Binder variants against a bacterial HIT family protein

An isoleucine set between an aspartate and a glutamate was the most distinctive residue of the site on this target, a bacterial HIT family protein. The binder was a 66-residue helical miniprotein. All structures and outcomes here were model predictions, and none was tested by experiment.

Target sequence: MTPCVFCELIAGRLDKGLVEETGLTLTLVNIRQFEVGQVLVIPRRHAPTILDITDEESCAVMDAVRRVSAALVKVYSPDGITLYNNNGAASLQEVPHFHMHVVPRRKNGTWGAGPPHIAALERRSQNILDKVQVDIEREHEIADEIRVAL

Starting binder: MKLSRKRRRELRKFGRKLIRQARRRGRKSGSPKRARRYRRRAEQIFELVLRFPDADLDQVERQFRV

Co-folded model of the target and the binder:
Amino acid sequence: MTPCVFCELIAGRLDKGLVEETGLTLTLVNIRQFEVGQVLVIPRRHAPTILDITDEESCAVMDAVRRVSAALVKVYSPDGITLYNNNGAASLQEVPHFHMHVVPRRKNGTWGAGPPHIAALERRSQNILDKVQVDIEREHEIADEIRVAL
Amino acid sequence: MKLSRKRRRELRKFGRKLIRQARRRGRKSGSPKRARRYRRRAEQIFELVLRFPDADLDQVERQFRV
């Protein structure tokens, strides 16, 4: 069984590009930067899917999503913001710990303009996945940029 | 769960790969601070794998980068 990367981060055993930490949530730089600035908002508790988070957690997640979205606008001046969240195998959830993606979209970016579900399908090629994966130093650089705009 | 001799070899090989990646990225960075962070990253990933010795190492590499 592969370990939960978010639980390892929360326990202090693993480094990640941390943007914000609250009592109920963390905001993290995503390892794959389909658009520079893509982050995840997660609950601190290991809740596998949208069906497992509490009312309080769902509110805290959306509050953090609102805050980081405003920061992304300040830093990146995106053409749009996409929110998405995959729950379960058919939706291709890779880590069974609820996480809301926040993506600063750009017309000429990797995802570009258009419906997010089509953009996600087009970005499944292994060549693109490898190219958008960032190392730990780049995660911290992105996290630092966003954090100062909160 | 007991580790086979083959699996122990695979884990050691994976650890050496992480160390090589950390050294390469550290040298390219030109910064002693960043070099130490890459080394610490490699150590963290290897410690994770030791706690979960049955983990799919290809999946670990996809989820983590030195």
């Amino acid at each position: 069984m592969t370990p939960c990367v978010f639980c390892e981060l929360i326990a202090g055993r693993l480094d990640k590009g941390l943007v914000e930490e609250t009592g109920l949530t963390l905001t993290l730089v995503n390892i794959r930067q389909f658009e520079v600035g893509q982050v995840l908002v997660i609950p601190r508790r290991h809740a596998p899917t949208i069906l497992d988070i509490t009312d309080e957690e769902s509110c805290a997640v959306m509050d953090a999503v609102r805050r980081v979205s405003a920061a992304l606008v300040k830093v990146y001046s995106p053409d749009g913001i996409t929110l998405y969240n995959n729950n379960g195998a058919a939706s291709l959830q890779e880590v069974p710990h609820f996480h809301m993606h926040v993506v600063p979209r750009r017309k000429n970016g990797t995802w570009g303009a258009g419906p997010p579900h089509i953009a996600a399908l087009e970005r499944r090629s292994q060549n693109i996945l490898d190219k958008v994966q960032v190392d730990i130093e780049r995660e911290h650089e992105i996290a630092d940029e966003i954090r100062v705009a909160l | 769960m007991k580790l086979s001799r083959k699996r122990r070899r695979e884990l050691r090989k994976f650890g050496r790969k992480l160390i090589r990646q950390a050294r390469r990225r550290g040298r390219k960075s030109g910064s002693p601070k960043r070099a130490r962070r890459y080394r610490r990253r490699a150590e963290q990933i290897f410690e994770l794998v030791l706690r979960f010795p049955d983990a799919d190492l290809d999946q670990v590499e996809r989820q983590f980068r030195v």

The binder's second helix ran from that isoleucine, target I136, to target P3, E8 and L14. Its first helix reached target D135, while its third helix and tail lay near target T2, R32 and Q133. Each variant was compared with the parent sequence, meaning the best design up to that point.

1. R41H changed a second-helix arginine that lay against target I136 and hydrogen-bonded to the backbone of target D15. With histidine swapped in, the design ended up a stronger predicted binder and became the parent sequence. The histidine kept both contacts and also rested on D15, while binder R37 gained packing against I136. A compact ring may have fitted this spot better than a long, flexible chain.

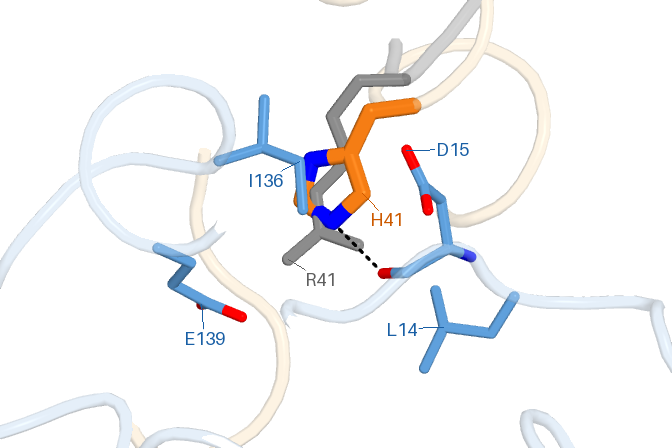
R41H with target L14, D15, I136 and E139, showing the old side chain in gray, the new one in orange and target residues in blue. Dashes in these pictures mark polar contacts in a single prediction; only those that persist from model to model count as bonds in the text.

2. A55Q lengthened a loop alanine that only grazed target M1, T2 and P3. With it in place, the modelled binder plausibly bound about as well as before, and the parent sequence stood. The glutamine lay against target P3 and binder R65 gained packing, but binder Q59 lost its hold on T2, so the changes may have cancelled.

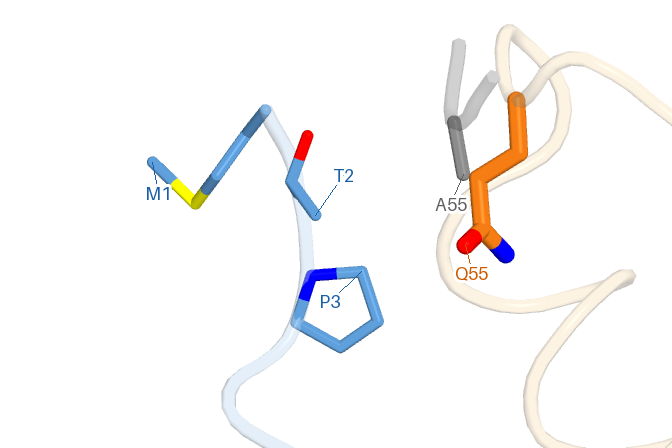
A55Q with target M1, T2 and P3.

3. R34Y replaced a second-helix arginine that rested on target E137 and formed salt bridges with target E137 and E141. Predicted affinity turned out lower, and the edit was dropped. The tyrosine still touched E137 but could not pair with either carboxylate. Losing that charge probably outweighed the new polar contacts at target E94 and Q133.

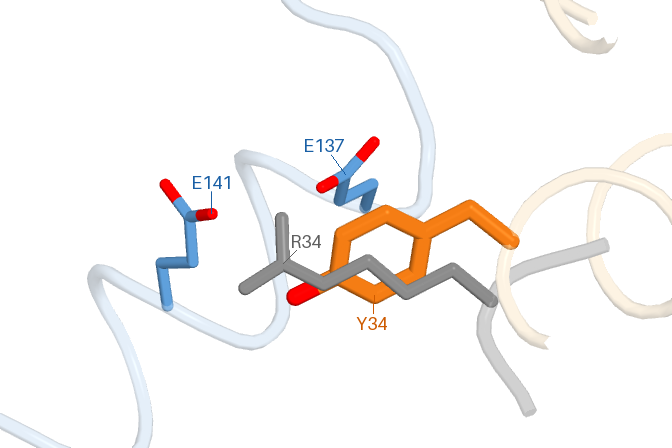
R34Y with target E137 and E141.

4. R37Y changed the arginine one turn along, which paired with target D15 and E137 and lay against target I136, E137 and H140. With this edit, affinity was expected to decrease sharply, so the arginine stayed. The binder shifted, the new ring settled on target D135 and I136, and binder Y38 lost its contacts with D135. The bulky, neutral ring seemed both to forfeit the salt bridges and to displace its neighbor.

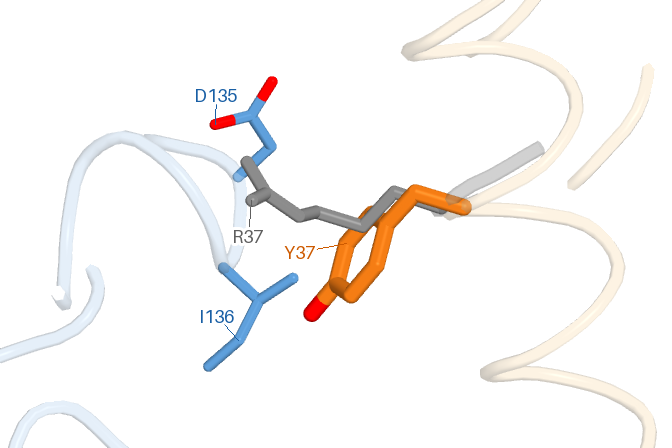
R37Y with target D135 and I136, the parent binder superimposed on the variant's pose.

5. H41D put an aspartate in place of the histidine that contacted target D15 and I136. The swap left a far weaker predicted binder and was not kept. No reliable bound arrangement emerged, so there were no new contacts to inspect. A carboxylate near target D15 would probably be repelled, and it would offer I136 little surface.

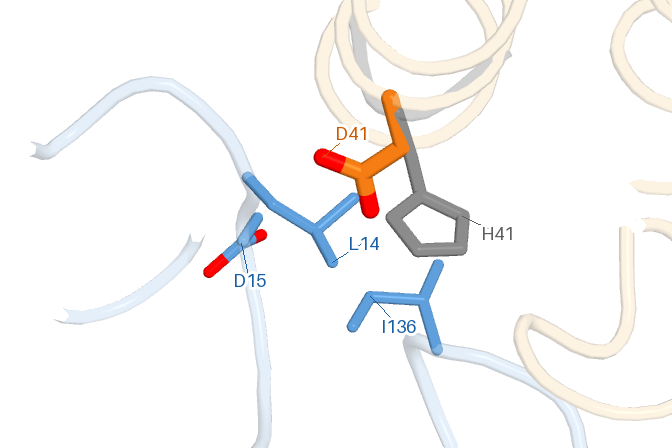
H41D with target L14, D15 and I136, the variant superimposed on the parent's pose.

6. Y38M replaced a second-helix tyrosine that lay across target D135, I136 and E137 and hydrogen-bonded to D135. With methionine in place, the binder was predicted to bind worse, and the tyrosine was retained. The methionine touched only D135, without a hydrogen bond. Hydrophobic bulk alone apparently could not substitute for a broad ring with a polar tip.

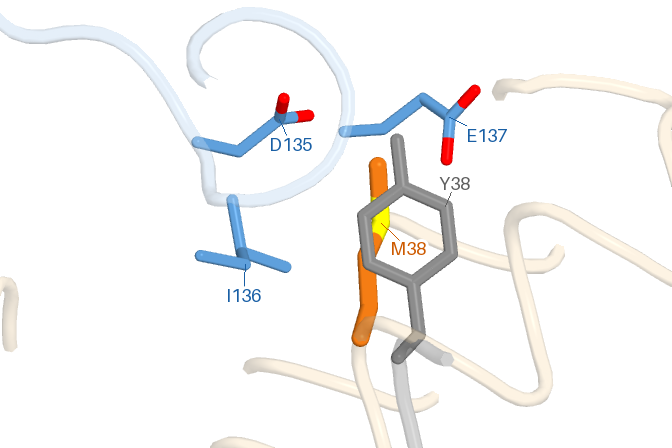
Y38M with target D135, I136 and E137.

7. R37K exchanged one positive side chain for another where arginine bridged target D15 and E137 and touched target I136 and H140. Computed affinity came out lower, leaving the parent sequence unchanged. The lysine merely rested on E137, and binder R34 also lost its salt bridge to that residue. This suggested that the position needed the reach and flat guanidinium of arginine as well as its charge.

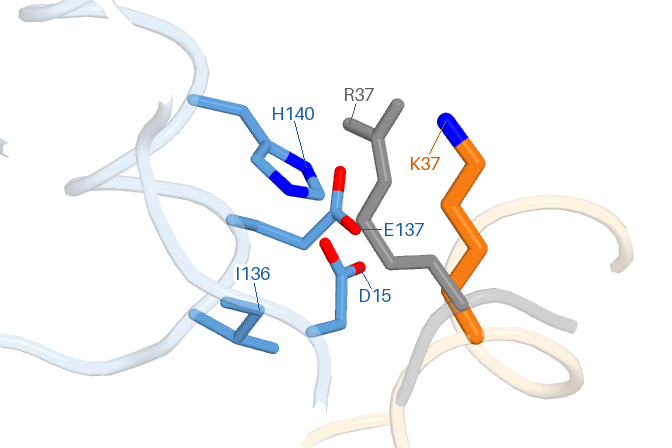
R37K with target D15, I136, E137 and H140.

8. R62D reversed the charge of a third-helix residue that, in the parent, only brushed target I31, R32, E94 and Q133. Affinity was expected to stay roughly where it was, and the edit was not carried forward. The aspartate formed a salt bridge with R32 but also sat near E94, so attraction and repulsion may have balanced.

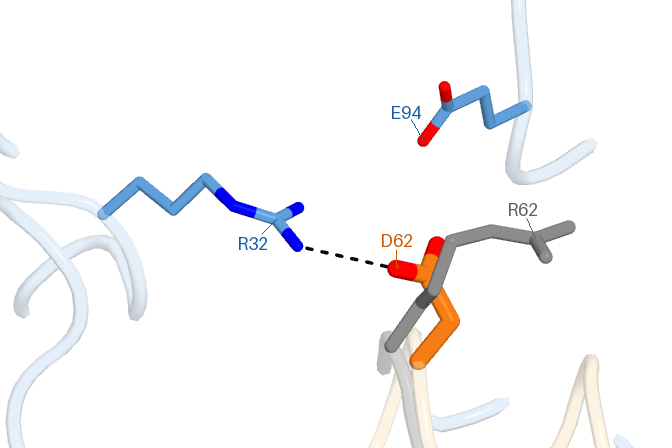
R62D with target R32 and E94.

9. R25K changed a first-helix arginine that made only glancing contact with target D135 in the parent. Swapping in lysine gave a stronger predicted binder, which became the parent sequence. The lysine formed a salt bridge with D135, presumably because its shorter chain placed the charge more comfortably against the carboxylate.

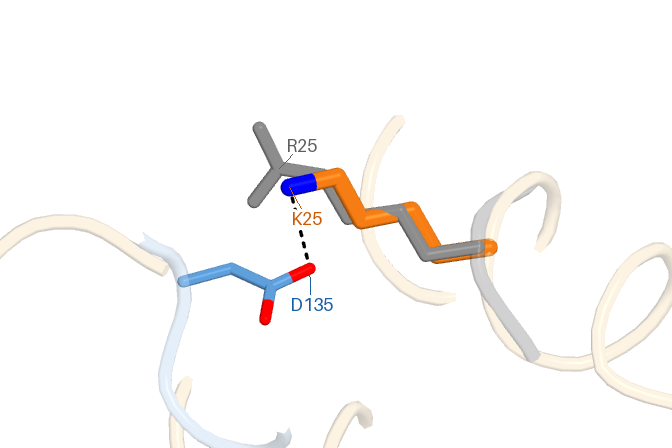
R25K with target D135.

10. A55Q was tried on the new parent sequence, where the loop alanine still scarcely reached target M1, T2 and P3. With glutamine there, modelled binding was much the same, and alanine stayed. Contact with P3 again came at the expense of the contacts between binder Q59 and target T2. Additional contacts at target M1, D130 and Q133 brought no evident benefit.

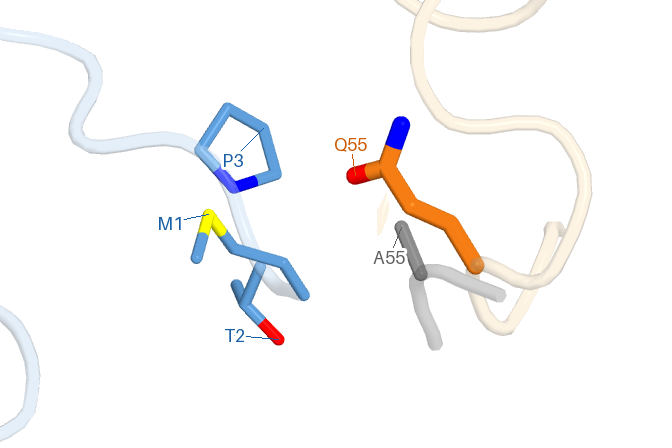
A55Q beside target M1, T2 and P3.

11. Y38N put a small amide in place of the tyrosine that covered target D135, I136 and E137. Predicted affinity turned out far lower, and the variant was discarded. It could not be placed on the target with confidence. Asparagine can donate hydrogen bonds, but it probably lacked the reach and packing surface of tyrosine, some of which methionine had preserved.

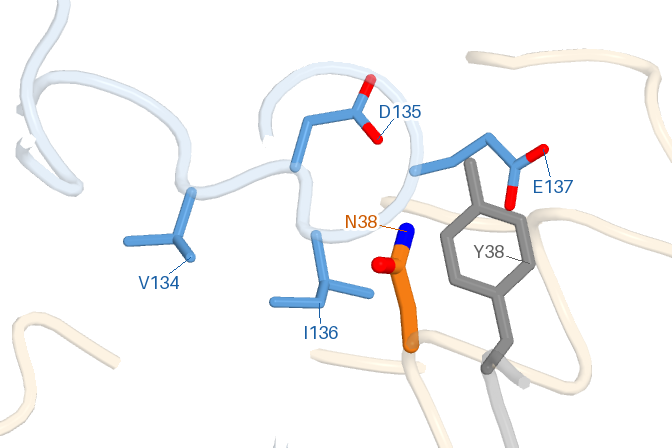
Y38N with target V134, D135, I136 and E137, the variant superimposed on the parent's pose.

12. Q63Y replaced a third-helix glutamine that hydrogen-bonded to target E94 and leaned on target V95. With this edit, affinity was predicted to stay put, so the parent sequence was retained. The tyrosine kept the hydrogen bond and moved its packing from V95 to E94, apparently an even exchange.

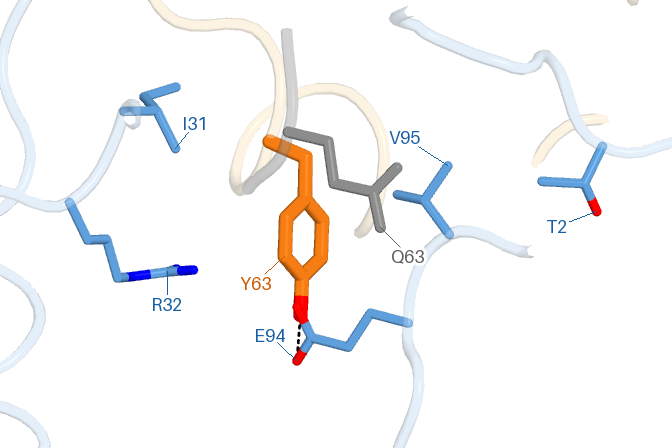
Q63Y with target T2, I31, R32, E94 and V95.

13. R37S shortened the arginine that spanned target D15, I136, E137 and H140. With serine swapped in, the design ended up a weaker predicted binder and was set aside. The serine touched only target D135, and binder K25 and R34 lost their salt bridges to D135 and E137, respectively. Binder K33 picked up E137, but this seemingly could not replace the network around the arginine.

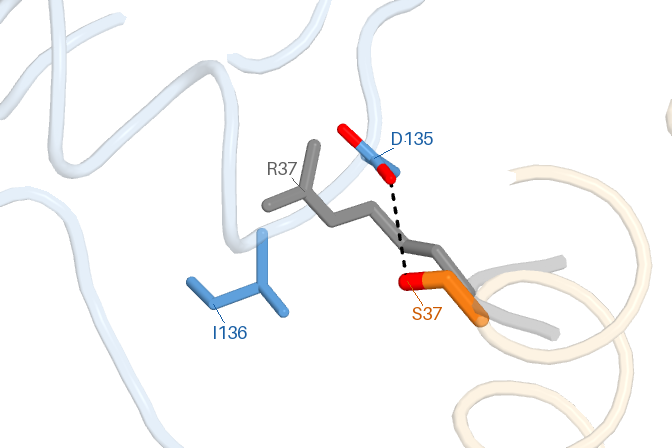
R37S with target D135 and I136, the parent binder superimposed on the variant's pose.

14. Q59T changed a third-helix glutamine that lay against target T2 and hydrogen-bonded to it. With threonine in place, the modelled binder plausibly bound just as well, and the parent sequence stood. The threonine hardly reached T2, which suggested that the glutamine's contacts had contributed little.

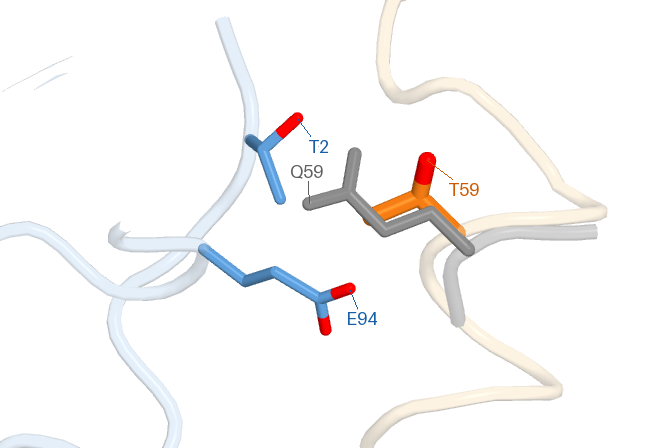
Q59T with target T2 and E94.

15. F64T replaced a phenylalanine in the binder's tail that sat against target V5 and L14. Computed affinity turned out higher, and this variant became the parent sequence. The threonine still touched L14, and a backbone hydrogen bond linked it to target Q133. Binder E61 also gained a backbone hydrogen bond with Q133, binder R62 paired with target E94, and binder Q63 took over the packing on V5. The smaller side chain may have let this whole segment settle against the target.

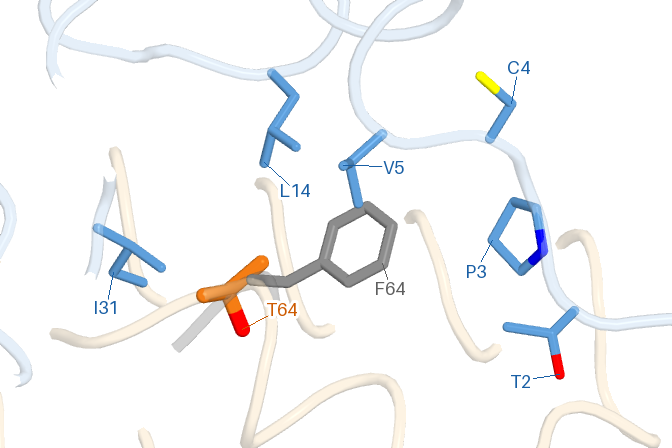
F64T with target T2, P3, C4, V5, L14 and I31.

16. A55Q was tried with the loop alanine now resting on target T2. Affinity was expected to remain about level, and the edit was not adopted. The glutamine lay against target P3, while binder D56 and Q59 lost their hydrogen bonds to T2. As before, one modest grip seemed to have been traded for another.

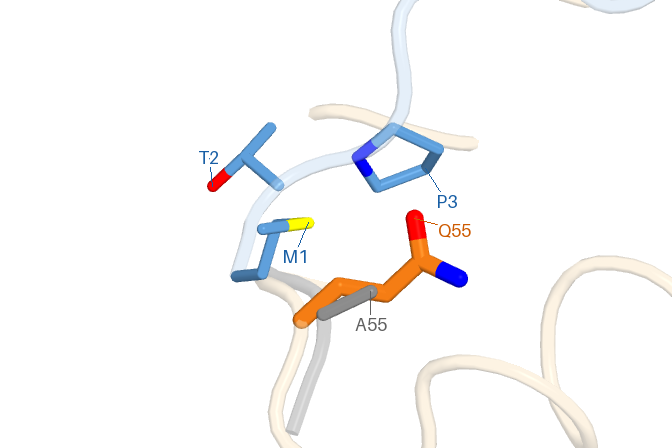
A55Q alongside target M1, T2 and P3.

The best design overall carried R25K/R41H/F64T. It was predicted to bind far better than the starting binder, with a confidently modelled interface.

Final binder: MKLSRKRRRELRKFGRKLIRQARRKGRKSGSPKRARRYRRHAEQIFELVLRFPDADLDQVERQTRV

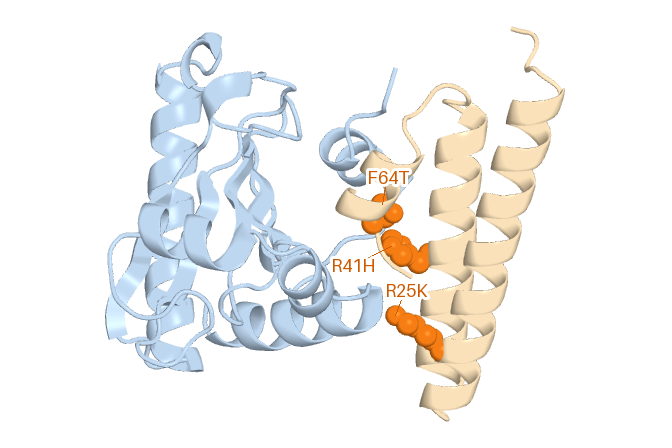
The whole final complex, with the target in pale blue, the binder in pale orange and the side chains changed by R25K/R41H/F64T as orange spheres.

The predictions favored a binder that covered target I136 and met the surrounding acids with well-placed positive charge. On the binder, that meant lysine at 25 for target D135, arginine at 34 for target E137 and E141, and arginine at 37 for target I136, E137 and H140. Tyrosine at binder position 38 supplied both packing and a hydrogen bond to D135, and histidine at 41 added a compact ring against I136. In the tail, threonine at 64 was preferred to phenylalanine, probably because it let the neighboring residues engage target V5, E94 and Q133.

Binder positions 55, 59, 62 and 63 tolerated the substitutions tried without gaining from them. The predictions argued against placing an acid at 41, giving up the ring at 38, removing the charge at 34, or replacing the arginine at 37, even with lysine.